# Side-chain changes in a nanobody directed at a bacterial aldolase

The target is bacterial 2,4-dihydroxyhept-2-ene-1,7-dioic acid aldolase.

Target sequence: MTESRAVVGTPHASRYLQQLCKHWAHRFETEFSPTDARIALPLGETRLSASAETLTIDLTAQDAASLPDLRDVVVRHIERFAFRETLRFDWT

Starting nanobody, numbered sequentially like the target: QWQLVESGGGLVQAGGSLRLSCTASGFTLSDYINGWYRQTAGNEREWVAFIIKGGTTSYADSVKGRFTISRDNAKNTVYLQMNSLKPEDTAVYYCAALPLRDLDYSWGQGTPVTVSS

This is the structural model for those sequences.
């Protein structure tokens, strides 16, 4: 199990996407626009899509043992940017 | 004290090989993502290779097939074997340990590698 997906309800999806990408842009290979992002972390690839109402997060871990850590590091960073709301990450 | 100490750099002719070592003290290297970055004059550091806790490795396209990262947990040491070296591989090479929590990383002082044509 190396893939995981969350669809997060928020009116601020694009802001969080861009904040995350700008945070990691000089440390890891990162490509982004206001609506779509790819970040190549050592633990695996993180893809983000932003709509007016949702942030979609697609993870592809380097191996199955890394998937929990990849989820945790991504969630922790997004939650840091989302300090004024509580987000629900329902992973599948 | 938490330290990373790189060694093994030097001058080598194109086509040659070098093996870099990075030994950690004060912490267990395998609890971290371990990696190598390099920096050429006037440029930002770029990643070269990572090895994660489970041992899976990844490489920048520019070094794939030529460089190999490995780890010896008993020696608390990570290695970078560099084969088929090219002048464009000339850089200061830095060992990094990235905590899983935030991926903020610590560096050694770097070990210079010069590849002459």
């Amino acid at each position: 199990m190396t893939e995981s997906r969350a669809v997060v309800g928020t009116p601020h999806a694009s802001r969080y996407l861009q904040q995350l990408c700008k945070h990691w842009a000089h440390r890891f290979e990162t490509e982004f626009s206001p609506t779509d992002a790819r970040i190549a972390l050592p633990l695996g690839e993180t893809r983000l899509s932003a709509s007016a109402e949702t942030l979609t997060i697609d993870l592809t871990a380097q191996d199955a043992a890394s998937l929990p850590d990849l989820r945790d590091v991504v969630v922790r960073h997004i939650e840091r940017f989302a300090f004024r709301e509580t987000l629900r990450f329902d992973w599948t | 004290q938490w330290q990373l100490v790189e060694s093994g750099g030097g001058l080598v002719q194109a086509g040659g090989s070098l093996r870099l070592s990075c030994t950690a003290s004060g912490f267990t290297l395998s609890d971290y993502i371990n990696g190598w970055y390099r920096q050429t004059a006037g440029n930002e550091r770029e990643w070269v290779a990572f090895i994660i806790k489970g041992g899976t490795t990844s490489y920048a396209d520019s070094v794939k097939g030529r460089f190999t990262i490995s780890r010896d947990n008993a020696k608390n040491t990570v290695y970078l074997q560099m084969n088929s070296l090219k002048p464009e591989d000339t850089a200061v090479y830095y060992c990094a340990a990235l905590p899983l929590r935030d991926l903020d990383y610590s560096w050694g002082q770097g070990t210079p590698v010069t590849v002459s044509s």

All structures and binding effects described here are computational predictions, and none is an experimental observation.

## The CDR3 loop

The first candidate, Gly54Tyr+Arg101Trp, is predicted to be strongly affinity-lowering relative to the starting design, which remains the reference. Binder Gly54, in CDR2, has no stable partner, whereas Arg101, in CDR3, lies against target Arg76 and makes a backbone hydrogen bond to it despite their like charges. The variant cannot be placed reliably on the target, and the effects of the two new rings cannot be separated.

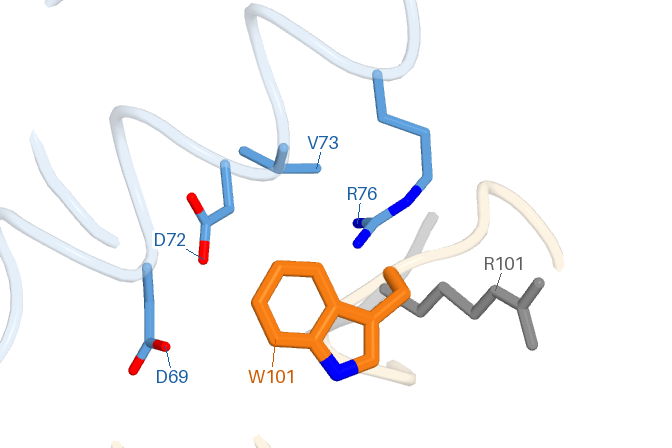
Arg101Trp is overlaid on the reference pose near target Asp69, Val73 and Arg76, with the old side chain gray, the new one orange and target residues blue. Only one of the repeated predictions is pictured each time, with dashes for its possible hydrogen bonds; a bond that most other predictions lack is treated as absent in the text.

With Leu103Thr+Tyr105Leu, computed affinity decreases sharply. Binder Leu103 occupies a hydrophobic pocket formed by target Trp24, Phe28, Leu41 and Val73, while binder Tyr105 rests on target Arg27. No dependable complex emerges. A short, polar threonine probably suits that pocket poorly, although either change could contribute.

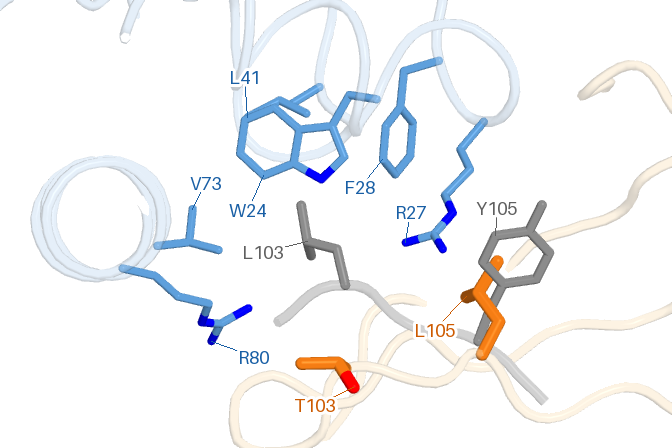
Leu103Thr+Tyr105Leu is overlaid on the reference pose beside target Trp24, Arg27, Phe28, Leu41 and Val73.

The Tyr105Asp candidate is expected to associate less readily than the reference. Aspartate might seem a natural partner for target Arg27, but the binding geometry becomes uncertain and no salt bridge can be claimed. Covering the arginine with nonpolar surface may matter more here than matching its charge.

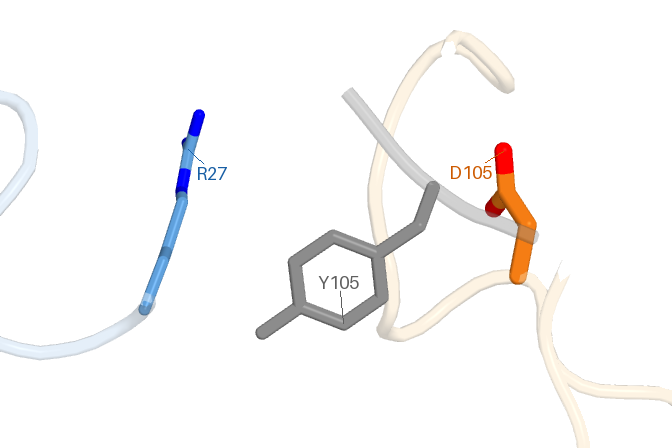
Tyr105Asp is superimposed on the reference pose next to target Arg27.

In the model, Asp104Glu looks like neither a better nor a worse binder than the reference. The longer acid preserves the salt bridge to target Arg27 and adds a hydrogen bond to target His23, without evident benefit. The shared negative charge may be what counts, and the binder keeps Asp104.

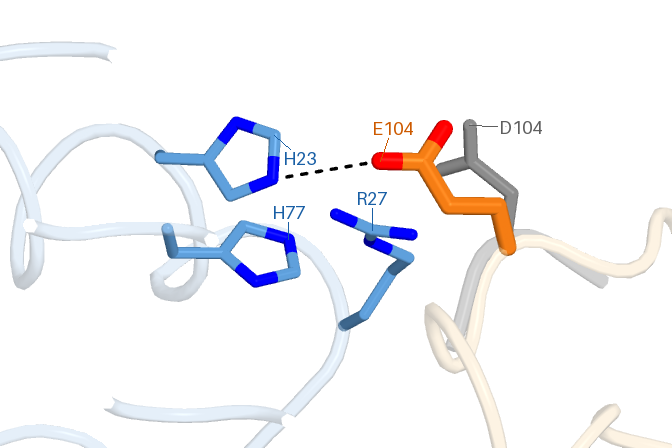
Asp104Glu is shown with target His23, Arg27 and His77.

## CDR2 and CDR3 around target Pro42 and Leu43

Compared with the reference, the binder carrying Thr56Ile+Leu100Tyr shows a large predicted gain in affinity. In CDR2, position 56 exchanges a hydrogen bond to target Asp63 for packing against both Gln62 and Asp63, and binder Ile52 also comes to touch target Gln62. In CDR3, Tyr100 keeps the leucine's contact with target Leu43 and extends to target Asp69. Broader packing plausibly explains the gain, though neither change is tested alone. Both pass into the new reference.

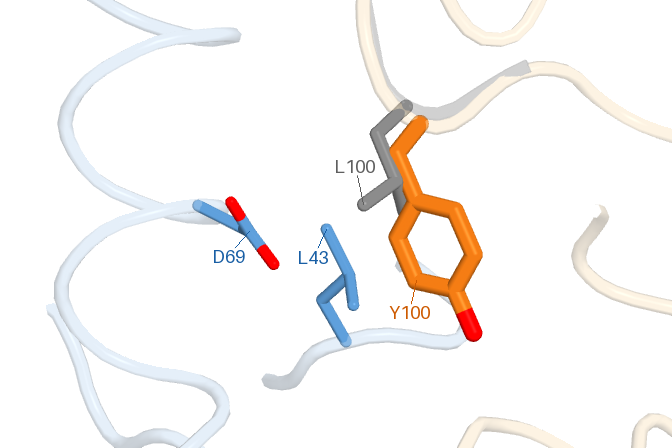
Leu100Tyr is shown with target Leu43 and Asp69.

Phe50Pro+Asp104Gly is modelled as strongly affinity-lowering. It removes both the CDR2 ring that lies against target Phe28 and Pro42 and the CDR3 acid that pairs with target Arg27, and no trustworthy pose remains. Proline may also distort the local backbone, and glycine may loosen its loop, but their shares in the loss are unknown.

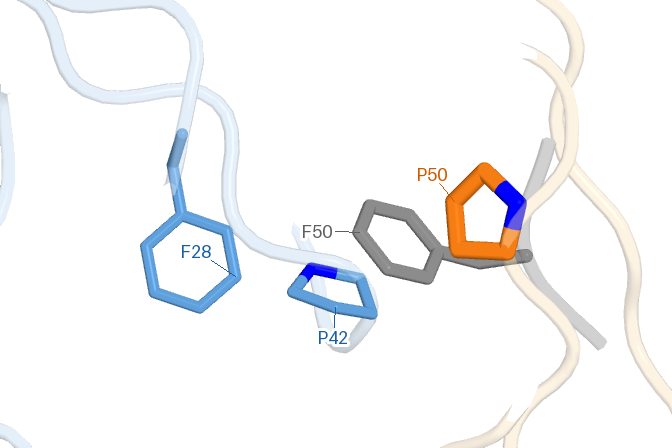
Phe50Pro is overlaid on the reference pose beside target Phe28 and Pro42.

For Tyr100Arg, predicted affinity falls steeply. Arginine could in principle pair with target Asp69, yet the model settles on no clear arrangement. The tyrosine touches both that aspartate and target Leu43, which suggests that this binder position needs an uncharged packing surface more than a complementary charge.

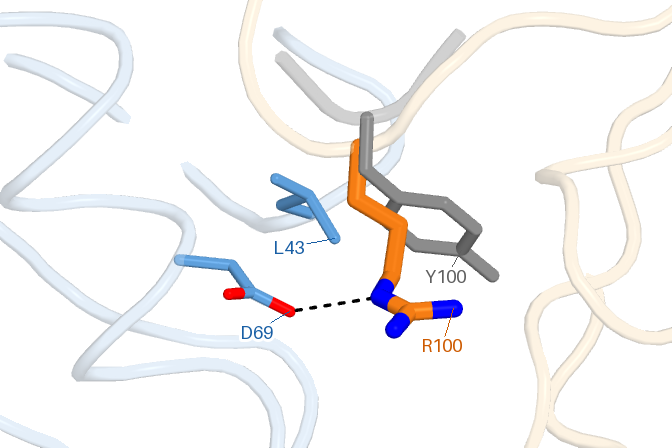
Tyr100Arg appears alongside target Leu43 and Asp69.

## CDR3 between target Arg27 and His77

The Tyr105Phe candidate is predicted to associate more readily than the reference, and takes its place. Both rings lie against target Arg27, so the contacts do not explain the difference. Since only a hydroxyl is removed, the result agrees with the preference for nonpolar surface inferred from Tyr105Asp.

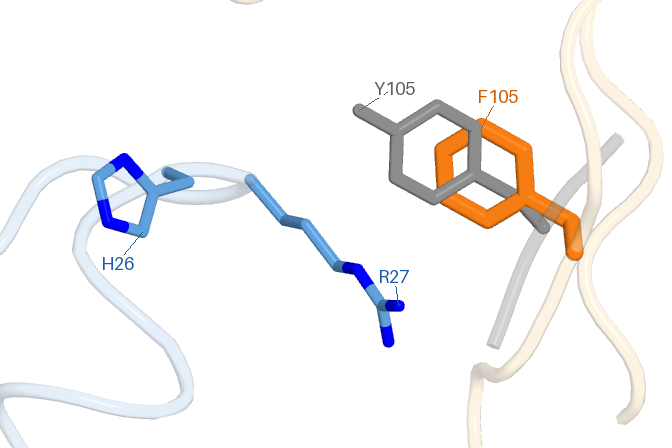
Tyr105Phe is shown with target His26 and Arg27.

Asp102Thr appears, by prediction, to bind about as well as the reference and is not retained. Binder Asp102 only grazes target Val73 and His77. Threonine makes a backbone hydrogen bond to that histidine, while binder Arg101 loses its packing against target Arg76. These small shifts may offset each other, and the charge at position 102 seems dispensable.

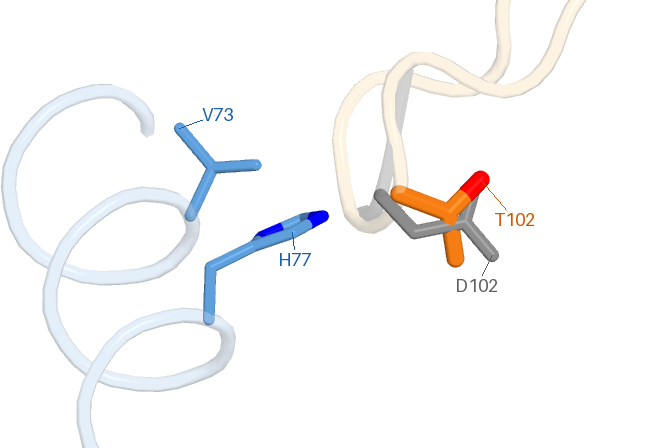
Asp102Thr is shown with target Val73 and His77.

Relative to the reference, the binder carrying Leu103Val shows a large loss of computed affinity. Valine remains hydrophobic but is one carbon shorter and branches next to the backbone. With its pose unresolved, a reasonable inference is that it cannot reach across target Trp24, Phe28, Leu41 and Val73 as leucine does. This candidate isolates the sensitivity of position 103 that the earlier paired change could only suggest.

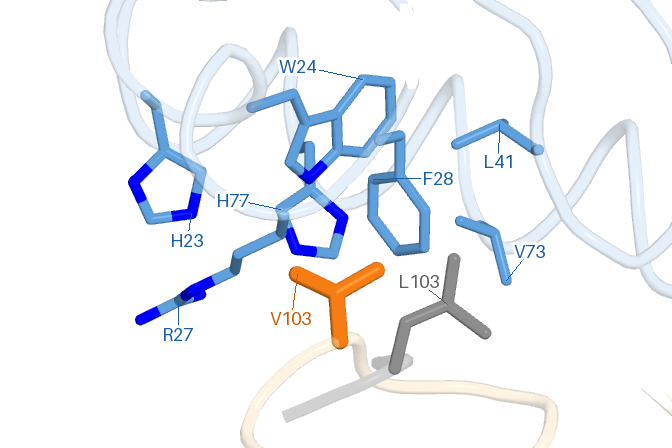
Leu103Val is shown among target Trp24, Phe28, Leu41, Val73 and their neighbours.

Asp102Met is predicted to be strongly affinity-lowering. Methionine gains a backbone hydrogen bond to target His77 and a contact with target Arg80. However, binder Arg101 loses its backbone hydrogen bond to target Arg76, and binder Asp104 its salt bridge to target Arg27. Unlike the compact threonine, the long side chain seems to make room for itself at its neighbours' expense.

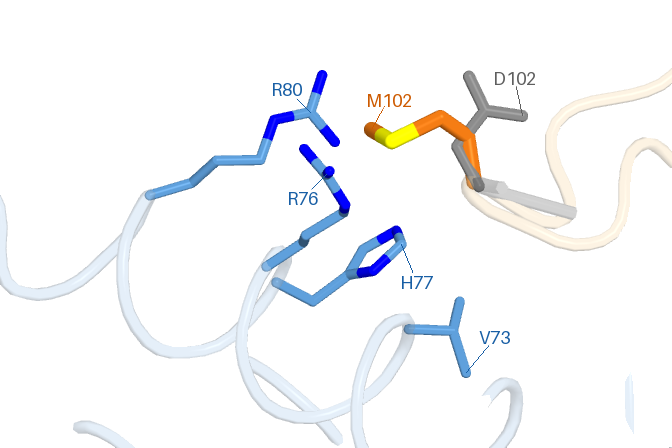
Asp102Met appears with target Val73, Arg76, His77 and Arg80.

With Phe105Pro, modelled affinity increases, and this candidate becomes the reference. Proline still rests against target Arg27, so that contact needs no aromatic ring, and Glu44 of the binder framework gains packing against target His26. Proline may supply enough nonpolar surface while restraining the end of CDR3 in a suitable shape.

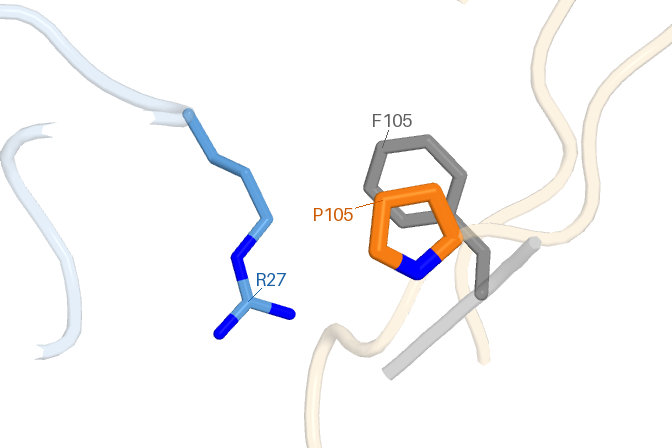
Phe105Pro is shown next to target Arg27.

## CDR1 and the neighbouring loops

The Ile33Tyr+Thr57Ser candidate is expected to associate far less readily than the reference. Binder Ile33, in CDR1, fits against target Pro42 and Leu43, whereas Thr57, in CDR2, merely brushes target Gln62. The variant has no well-defined pose. Crowding by the larger tyrosine is plausible, but a contribution from serine cannot be excluded.

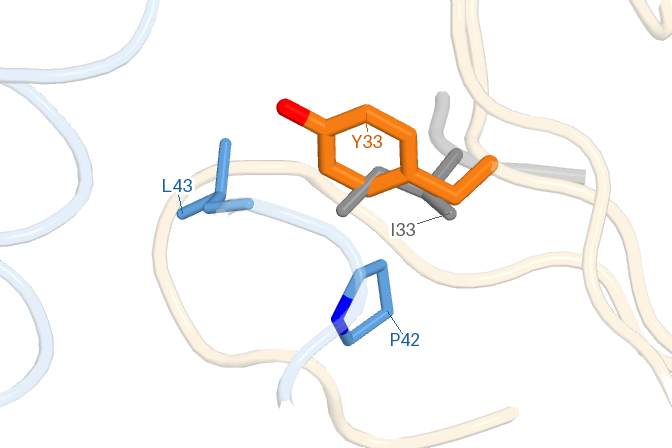
Ile33Tyr is shown with target Pro42 and Leu43.

In the model, Ile33Tyr+Pro105Asp looks like a much worse binder than the reference. It enlarges the side chain facing target Pro42 and Leu43 and replaces the proline on target Arg27, leaving the complex uncertain. Aspartate at binder position 105 is unfavourable alone in an earlier candidate, so the case against Tyr33 remains suggestive.

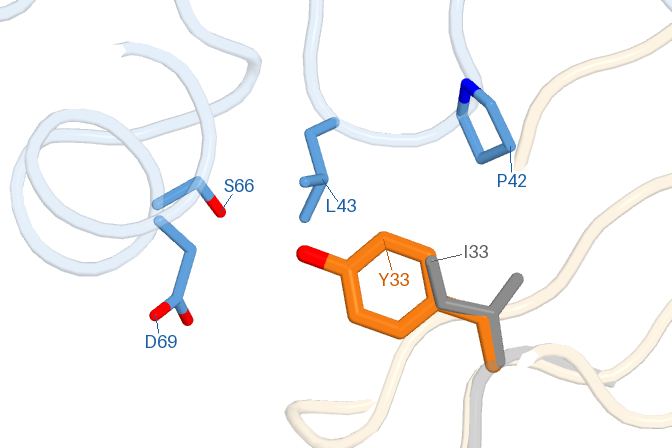
Ile33Tyr is overlaid on the reference pose near target Pro42, Leu43, Ser66 and Asp69.

Against the reference, the binder carrying Ile52Phe+Arg101Tyr shows a large predicted loss of affinity. Binder Ile52 ordinarily contacts target Pro42 and Gln62, and binder Arg101 lies along target Arg76; the replacements cannot be positioned with confidence. Both candidates with an aromatic residue at 101 thus fare badly despite removing a like-charge pairing, but each carries a CDR2 change that could be responsible.

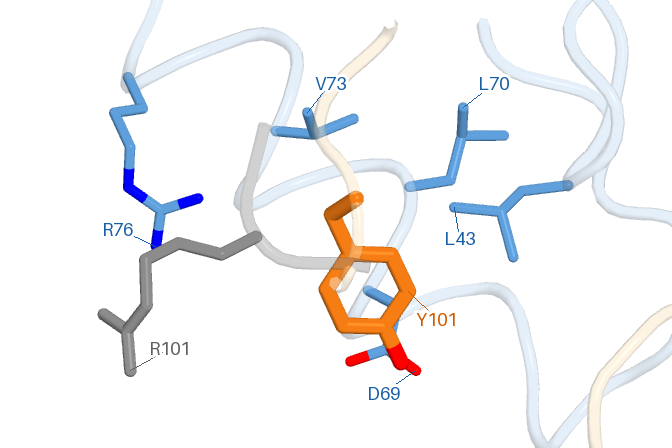
Arg101Tyr is superimposed on the reference pose near target Leu43, Asp69, Val73 and Arg76.

Ile56Trp+Asp102Tyr is computed to be strongly affinity-lowering. Tryptophan touches and hydrogen-bonds to target Asp63 but gives up Gln62, while tyrosine spreads over target Arg76, His77 and Arg80. Meanwhile, binder Leu103 loses contact with target Trp24, and the bridge from binder Asp104 to target Arg27 breaks. The resemblance to Asp102Met suggests that bulk at 102 displaces CDR3, though the tryptophan may share the blame.

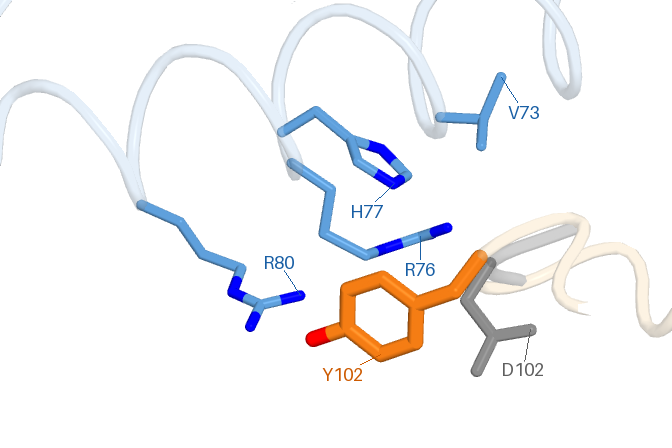
Asp102Tyr is shown with target Val73, Arg76, His77 and Arg80.

For Leu103Ile, predicted affinity decreases, and the reference stands. Isoleucine touches the same target residues, Trp24, Phe28, Leu41 and Val73, so the contacts alone do not account for the loss. Branching next to the backbone probably fits this pocket less well, with isoleucine's greater length making its penalty milder than valine's.

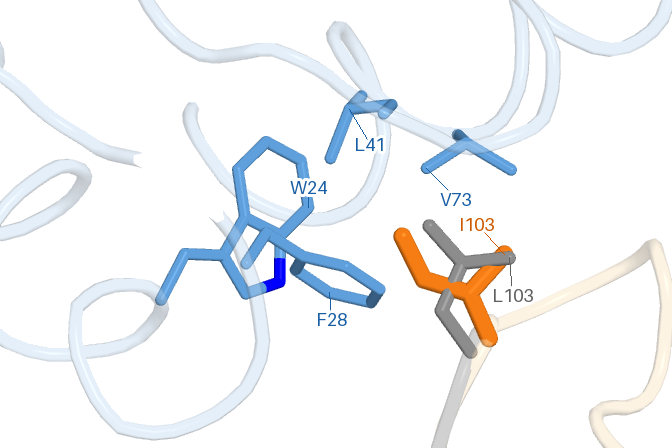
Leu103Ile is shown among target Trp24, Phe28, Leu41 and Val73.

## The interface as a whole

The best design of the series carries Thr56Ile+Leu100Tyr+Tyr105Pro. It is predicted to bind far better than the starting nanobody, and its interface is modelled with confidence.

Final sequence: QWQLVESGGGLVQAGGSLRLSCTASGFTLSDYINGWYRQTAGNEREWVAFIIKGGITSYADSVKGRFTISRDNAKNTVYLQMNSLKPEDTAVYYCAALPYRDLDPSWGQGTPVTVSS

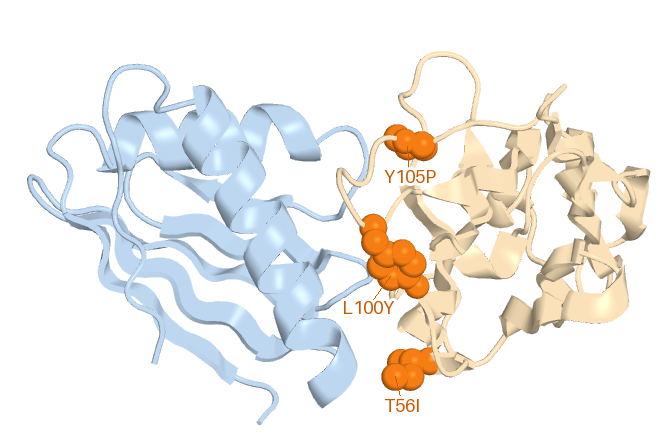
The whole final complex shows the target in pale blue and the binder in pale orange, with the side chains of Thr56Ile+Leu100Tyr+Tyr105Pro as orange spheres.

The predictions favour a binder that places leucine at 103 in the target pocket of Trp24, Phe28, Leu41 and Val73. Binder Ile33, Phe50, Ile52 and Leu98 extend this nonpolar surface over target Phe28, Pro42 and Leu43, and the pair Ile56 and Tyr100 carries the packing out to target Gln62, Asp63 and Asp69. Target Arg27 is best served by an acid at binder position 104 and a nonpolar residue, preferably proline, at 105. Binder position 102 should stay compact, which appears to preserve both that salt bridge and the backbone hydrogen bond from Arg101 to target Arg76.

The same predictions disfavour β-branched residues at binder position 103, long or bulky ones at 102, and arginine at 100 or aspartate at 105, even with an opposite charge nearby. New aromatic rings at 33, 52, 54, 56 and 101 warrant caution, although the evidence comes only from paired changes. On this target, added contacts do not appear to repay any disturbance of the hold that binder Leu103 and Asp104 provide.